Biochemist: The target is a mycothiol-dependent maleylpyruvate isomerase metal-binding domain-containing protein.

Target sequence: MVVWPMSSRERAAIWTAVHDERRSLSADLSTIPAEGWAVGSLCAGWDVHDVVAHLIDSAATTRWGFARRMVAARFDFDRDNAVGVERERRMSPAKTLAEFDRVAPWTRTPPAALASRLVEAVVHAEDVRRPLGVRRDYPLGHVLPALTHQLRTSGAMGGGRDRAAGLRLIADDADLSWGGGPEVHGSALALLMAVSGRPVAPGELSGPGARDLAQRVSPTG

Starting minibinder: FEARPLLEEVLREARRRGNRPKVKILLNVRRMMHLYEEDEELDEDEVREIDRFFHASLEKIRRAR

Predicted structure:
Amino acid sequence: MVVWPMSSRERAAIWTAVHDERRSLSADLSTIPAEGWAVGSLCAGWDVHDVVAHLIDSAATTRWGFARRMVAARFDFDRDNAVGVERERRMSPAKTLAEFDRVAPWTRTPPAALASRLVEAVVHAEDVRRPLGVRRDYPLGHVLPALTHQLRTSGAMGGGRDRAAGLRLIADDADLSWGGGPEVHGSALALLMAVSGRPVAPGELSGPGARDLAQRVSPTG
Amino acid sequence: FEARPLLEEVLREARRRGNRPKVKILLNVRRMMHLYEEDEELDEDEVREIDRFFHASLEKIRRAR
């Protein structure tokens, strides 16, 4: 039996996109003052510094390192994430940024579908950028694979399929239509953020289903 | 993974005995196993090694109180 996995070229394209997004985020972070690192992110309970620490931890973790850590954490995913963030966060913002730059070109990852690394790179970058008022025009080639992954992935596995259920999502800036039901219009990025459980700005979503999707967002605590 | 039938067996046992902490651990192991199953970059040798890891972990969990 032959199953054709994602090609070597396709895997390399995803890593190129992830690396581009890491470099872009690093550049933006280099322009903010130290107090900006304490601003709350769109990730509940995490400030900007914590999100960057999580990105460092994820970029530095190997598949075997993850397995070893999970045994130590008695297979508690939340406990493992907290340990990783604390370890990487103990540095000053300047040291955290330098470490982020160091790991940015790496292709290490905990076990994951590869497209999820791009979801993390784009969504967590927005978790940082939006509270800081920093804008980036993401290439659609980075956003669309992340959005597609989230639409196919259950909420239990960190995806957005359940949040998108019963709605017809239509990207205004790409040839993408997903699902059925009341229509929700927005940029691919806005749709990605909404299905990933993040609040979006007024006017980013429109159509008869827009209020419904926006209310499916998981507010803090 | 060849460890998946063992996972389901140990999970069934823990549920039958009402061992809620063990059920929680086993559900997390199942989630972890799924993450490795979805990883497009694992080769056959790595899959076998991870499978052995899950088998050993499940046997240890089965024996624990």

Structural biologist: Every structure and every gain, loss or tie here is computed rather than measured.

Biochemist: What do the binder swaps N28S and L35F do?

Structural biologist: Asn28 touches target Phe75 and Phe77 and hydrogen-bonds to the Phe75 backbone, while Leu35 rests against target Phe77, Pro111 and Met157. Predicted binding is essentially unchanged, so the parent sequence stays. Both replacements, in helix 2, keep those contacts, which may explain the tie.

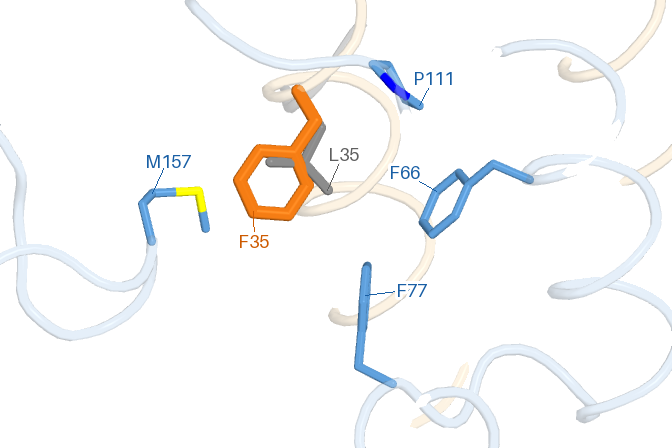
L35F near target Phe77, Pro111 and Met157, with the old side chain gray, the new one orange and target residues blue. Only one of the repeated predictions is pictured each time, with dashes for its possible hydrogen bonds; a bond that most other predictions lack is treated as absent in the text.

Biochemist: What about L35G with Y36A?

Structural biologist: Next to Leu35, binder Tyr36 meets target Phe66 and Pro111 and hydrogen-bonds to the Arg63 backbone. Predicted affinity falls sharply. No reliable binding arrangement emerges, probably because so much hydrophobic surface is gone.

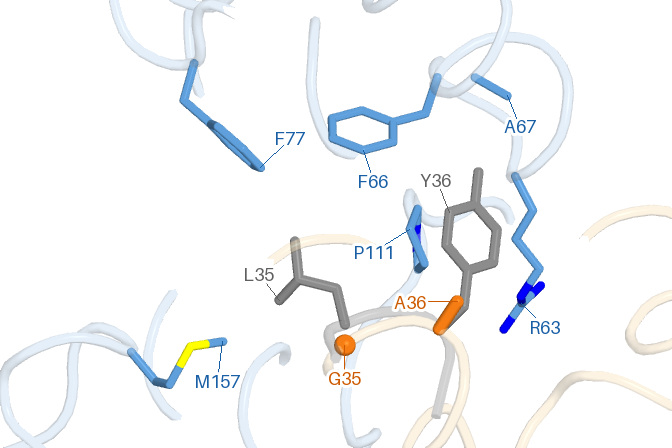
L35G and Y36A overlaid on the parent's pose, near target Arg63, Phe66, Phe77 and Pro111.

Biochemist: And L35Y with E41D?

Structural biologist: Leu35 occupies that hydrophobic patch, and Glu41, in the binder's loop, touches target Arg11 and Leu114, hydrogen-bonds to Trp15 and pairs with Arg63. This mutant comes out behind in the prediction. Tyr35 hydrogen-bonds to the target's Met157 backbone, while Asp41 pairs with both arginines but loses Trp15 and Leu114. The loop also releases target Ala112 and Ala113, perhaps outweighing the gains.

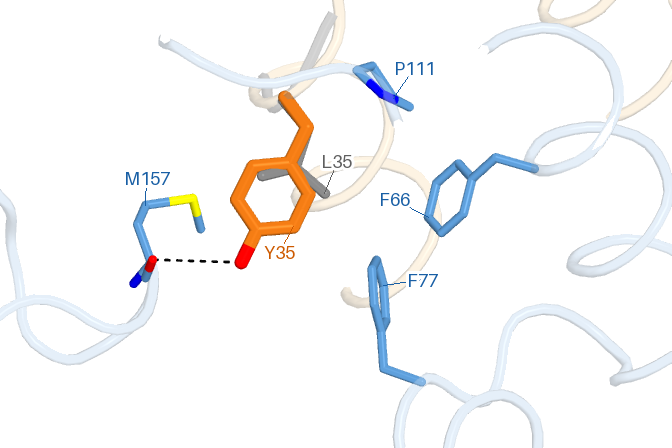
L35Y beside target Phe77, Pro111 and Met157.

Biochemist: How do M32N and E49D fare?

Structural biologist: Met32 nestles among target Phe66, Ala67, Met70, Phe75 and Phe77, and Glu49, in helix 3, hydrogen-bonds to target Trp64. Predicted binding is greatly reduced, and the binder cannot be placed with confidence. Polar asparagine probably suits that oily pocket poorly, though Asp49 may contribute.

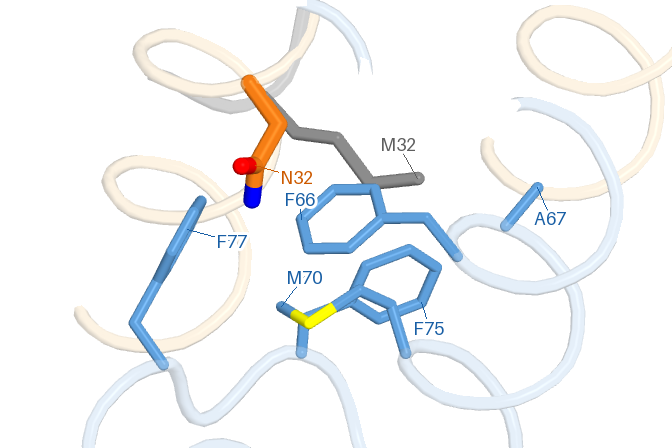
M32N overlaid on the parent's pose, among target Phe66, Met70, Phe75 and Phe77.

Biochemist: What happens with N28G and R31K?

Structural biologist: Asn28 has its hydrogen bond to target Phe75, and Arg31 lies against target Phe77 and Met157. Predicted binding is improved, and this becomes the parent sequence. Gly28 gives up the bond and only grazes the target, Lys31 keeps arginine's partners, and binder Lys24 gains a salt bridge to target Asp76. Smaller side chains may let that pair form, but neither swap can be credited alone.

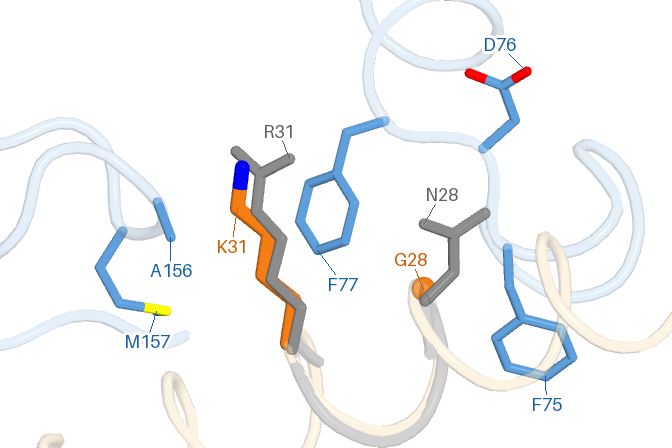
R31K and N28G near target Phe75, Asp76, Phe77 and Met157.

Biochemist: What about D39M and L42D in the loop?

Structural biologist: Asp39 forms a salt bridge with target Arg63 and hydrogen-bonds to the Ala112 backbone; Leu42 leans on the same arginine. The pair is predicted to be very harmful. Met39 stays in contact but makes neither polar link, and Asp42 has no lasting partner. Binder Glu46 picks up Arg63, apparently too little to offset a loosened loop.

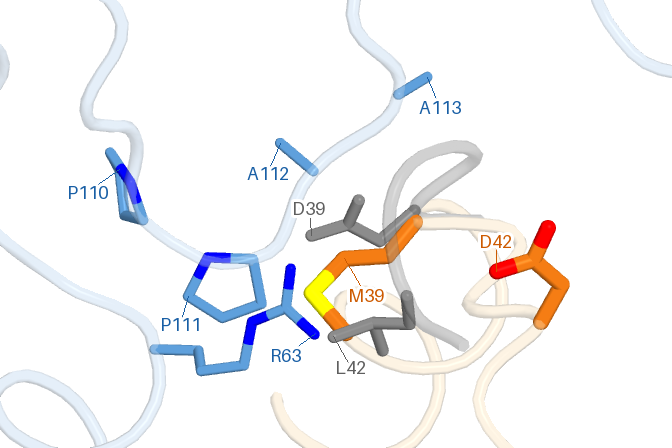
D39M and L42D near target Arg63, Pro111 and Ala112.

Biochemist: And G28N with L42F?

Structural biologist: Gly28 skims target Phe75 and Phe77, and Leu42 touches target Arg63. The mutant is predicted to bind more weakly. Phe42 keeps that contact and Asn28 regains its hydrogen bond, but binder Lys24 loses target Asp76. That salt bridge may be worth more than the hydrogen bond, although Phe42 could also be responsible.

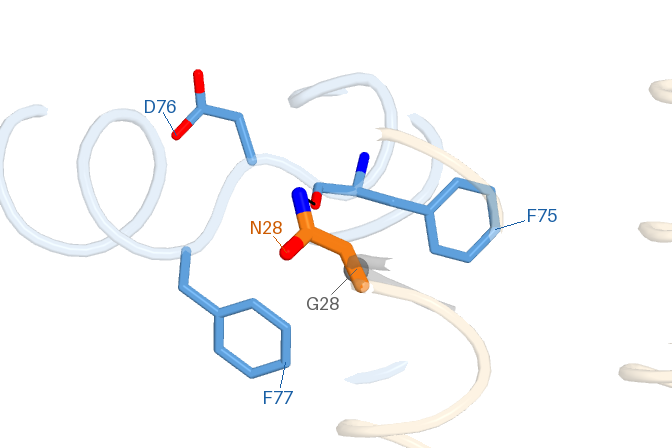
G28N beside target Phe75, Asp76 and Phe77.

Biochemist: What do K24G and F53L do?

Structural biologist: Lys24 supplies that bridge, while Phe53, in helix 3, contacts target Trp64, Ala67, Val71 and Phe75. Predicted affinity falls steeply. The bridge disappears and Leu53 reaches only Ala67 and Val71, so lost charge pairing and lost aromatic packing are both plausible causes.

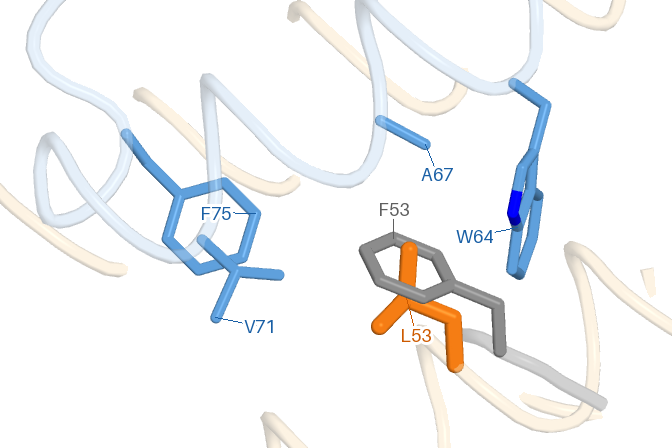
F53L among target Trp64, Ala67, Val71 and Phe75.

Biochemist: How about K31Q with D39E?

Structural biologist: Lys31 lies along target Phe77 and Met157, and Asp39 links target Arg63 and Ala112. This mutant comes out far behind in the prediction, with no dependable pose to inspect. The loop may need aspartate's shorter reach, or lysine's charge may matter.

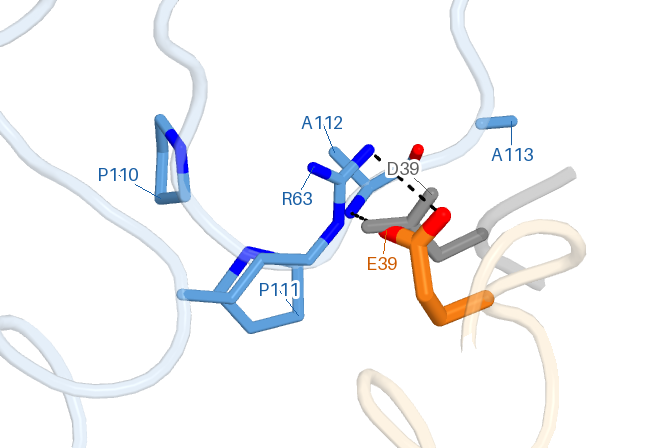
D39E overlaid on the parent's pose, near target Arg63, Pro111 and Ala112.

Biochemist: And I25Q with L35I?

Structural biologist: Ile25, in helix 2, touches target Phe75; Leu35 meets target Phe77, Pro111 and Met157. Predicted binding is much reduced. Both replacements keep those partners, but binder Glu40 and Glu41 lose their hydrogen bonds to target Leu114 and Trp15. Added polarity at 25 or altered branching at 35 might shift the helix and adjoining loop.

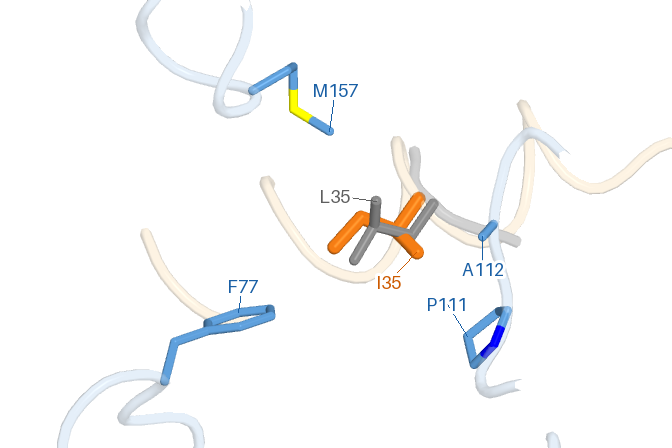
L35I beside target Phe77, Pro111 and Met157.

Biochemist: What if L35I comes with H34L instead?

Structural biologist: His34 shares target Met157 with Leu35. Predicted affinity falls. The swapped positions keep their partners, yet binder Lys31 loses target Met157 and binder Met32 loses target Phe77. Isoleucine's branching near the backbone is again a suspect, though it never appears alone.

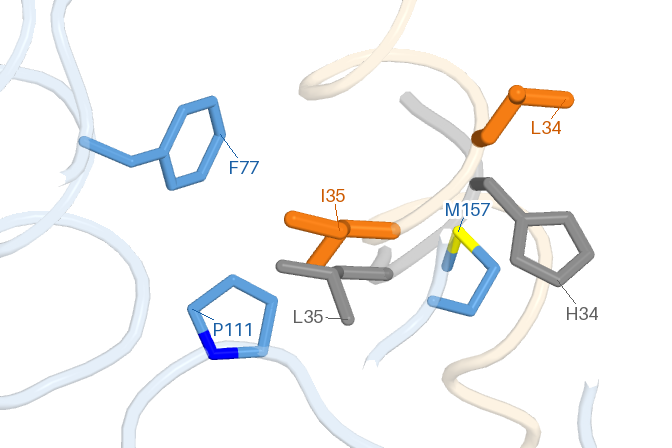
L35I and H34L near target Phe77, Pro111 and Met157.

Biochemist: What comes of E38V and L42Y?

Structural biologist: Glu38, ending helix 2, touches target Ala113, and Leu42 rests on target Arg63. The mutant is predicted to bind far more weakly. Val38 keeps Ala113, but Tyr42 hardly reaches Arg63 and binder Asp39 lets go of target Ala112. Valine's low helix preference or tyrosine's bulk may distort the loop.

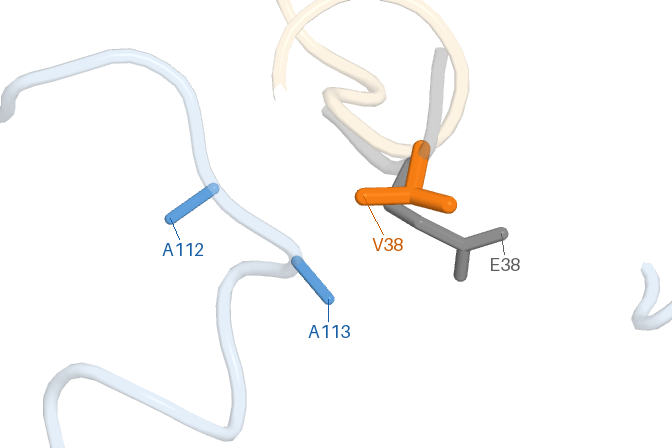
E38V beside target Ala112 and Ala113.

Biochemist: And Y36D with F53Y?

Structural biologist: Tyr36 sits against target Phe66 and Pro111, and Phe53 against the patch around target Trp64 and Val71. Together the swaps are predicted to be severely harmful, leaving the binder's placement uncertain. Aspartate probably puts charge on a nonpolar surface, and the hydroxyl of Tyr53 may be hard to bury.

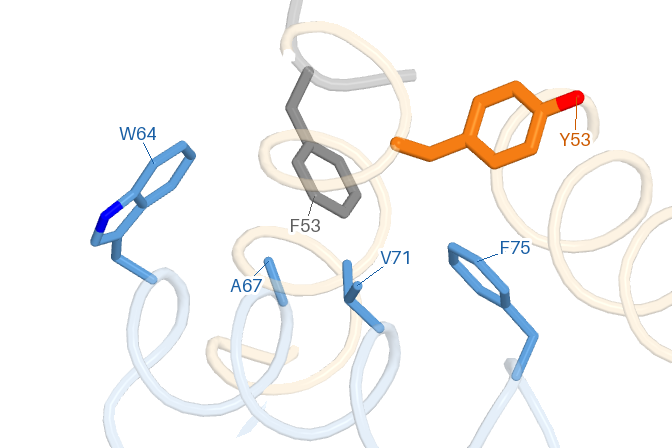
F53Y overlaid on the parent's pose, among target Trp64, Ala67, Val71 and Phe75.

Biochemist: What about E44A and S57Q in helix 3?

Structural biologist: Glu44 has no regular target partner, and Ser57 just brushes target Phe75. Predicted affinity rises, and both swaps join the parent sequence. Gln57 lies against target Val71 and Phe75, so its length probably extends the packing. Ala44 remains off the interface but might stabilize the helix.

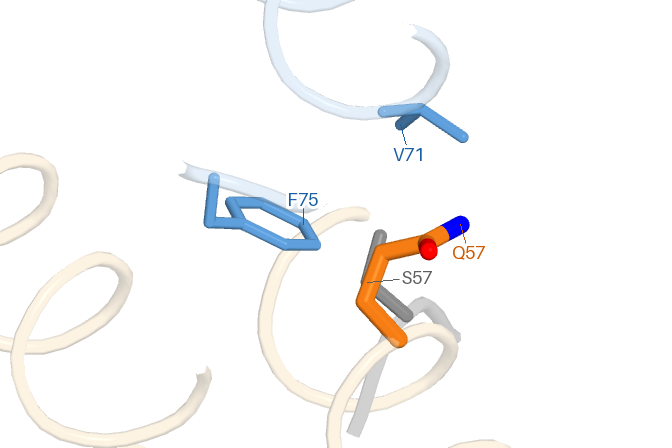
S57Q beside target Val71 and Phe75.

Biochemist: How do E8D and E46D fare?

Structural biologist: Neither Glu8, in helix 1, nor Glu46, in helix 3, consistently touches the target. The swaps are predicted to be harmless but are not kept. Both aspartates also stay clear, which likely explains the tie, although binder Leu42 slips off target Arg63.

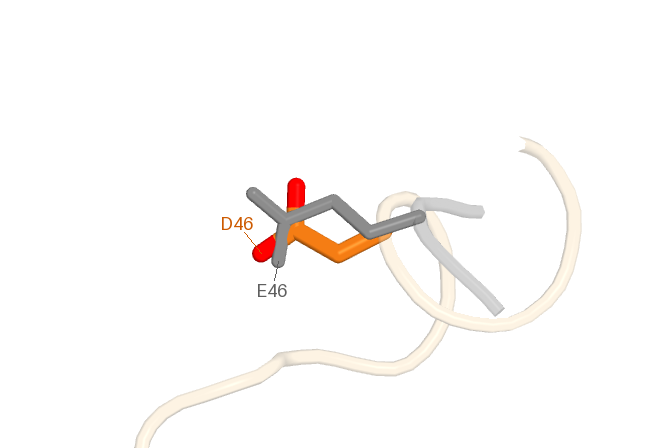
E46D, with no target residue near enough to draw.

Biochemist: And E38M with D45R?

Structural biologist: Glu38 touches target Ala113, while Asp45, in helix 3, has no stable partner on the target. Predicted binding is about the same, so the parent sequence stands. Met38 keeps Ala113 and Arg45 stays free, suggesting that neither negative charge is essential.

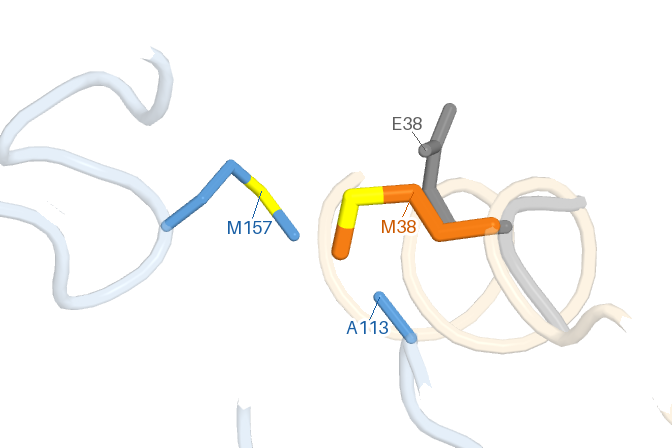
E38M near target Ala113 and Met157.

Biochemist: What if E38M comes with I25T?

Structural biologist: Ile25 rests on target Phe75, and Glu38 on target Ala113. Predicted binding is reduced. Both contacts persist, but the binder's loop loses its hold on target Ala112 and Ala113. Since Met38 is tolerated alongside Arg45, the smaller, more polar Thr25 is the likelier cause.

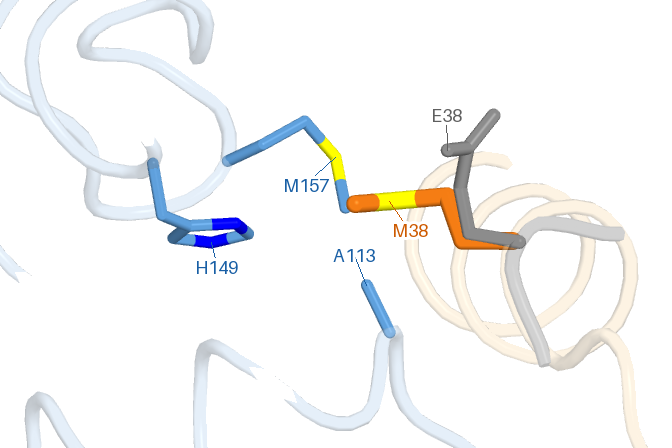
E38M near target Ala113, His149 and Met157.

Biochemist: Which design is best overall?

Structural biologist: The one carrying N28G, R31K, E44A and S57Q. It comes out far ahead of the start in the prediction, with a confidently modelled interface.

Its sequence: FEARPLLEEVLREARRRGNRPKVKILLGVRKMMHLYEEDEELDADEVREIDRFFHAQLEKIRRAR

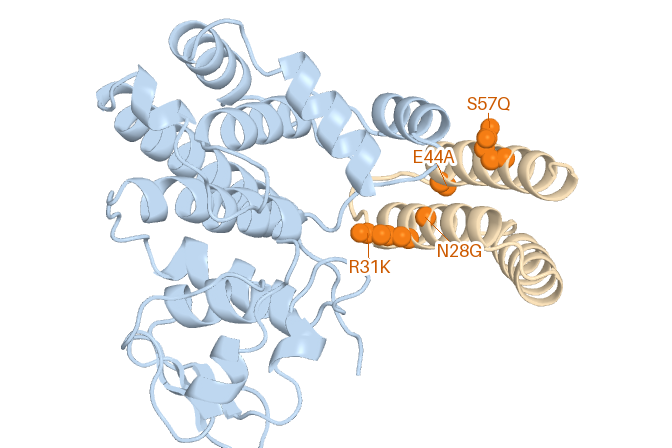
The final complex, with the target pale blue, the binder pale orange and side chains that differ from the start as orange spheres.

Biochemist: So what does this target want from a binder?

Structural biologist: The predictions favor a hydrophobic face of binder Ile25, Met32, Leu35, Tyr36 and Phe53, covering target Trp64, Phe66, Phe75, Phe77 and Pro111. Position 35 also accepts phenylalanine, at least alongside Ser28. Beside that face, they favor an acidic binder loop, with Asp39 and Glu41 pairing with target Arg63, Asp39 and Glu40 bonding to the target backbone, and leucine at 42. At the edges, they favor binder Gly28 with Lys31, Lys24 reaching target Asp76, and Gln57, paired here with Ala44, against target Val71 and Phe75.

Binder positions 8, 38, 45 and 46 tolerate some change. Because the swaps come in pairs, individual blame is uncertain, but the predictions argue against shrinking the hydrophobic residues or making them polar, putting isoleucine at 35, or disturbing the loop's grip on the target backbone.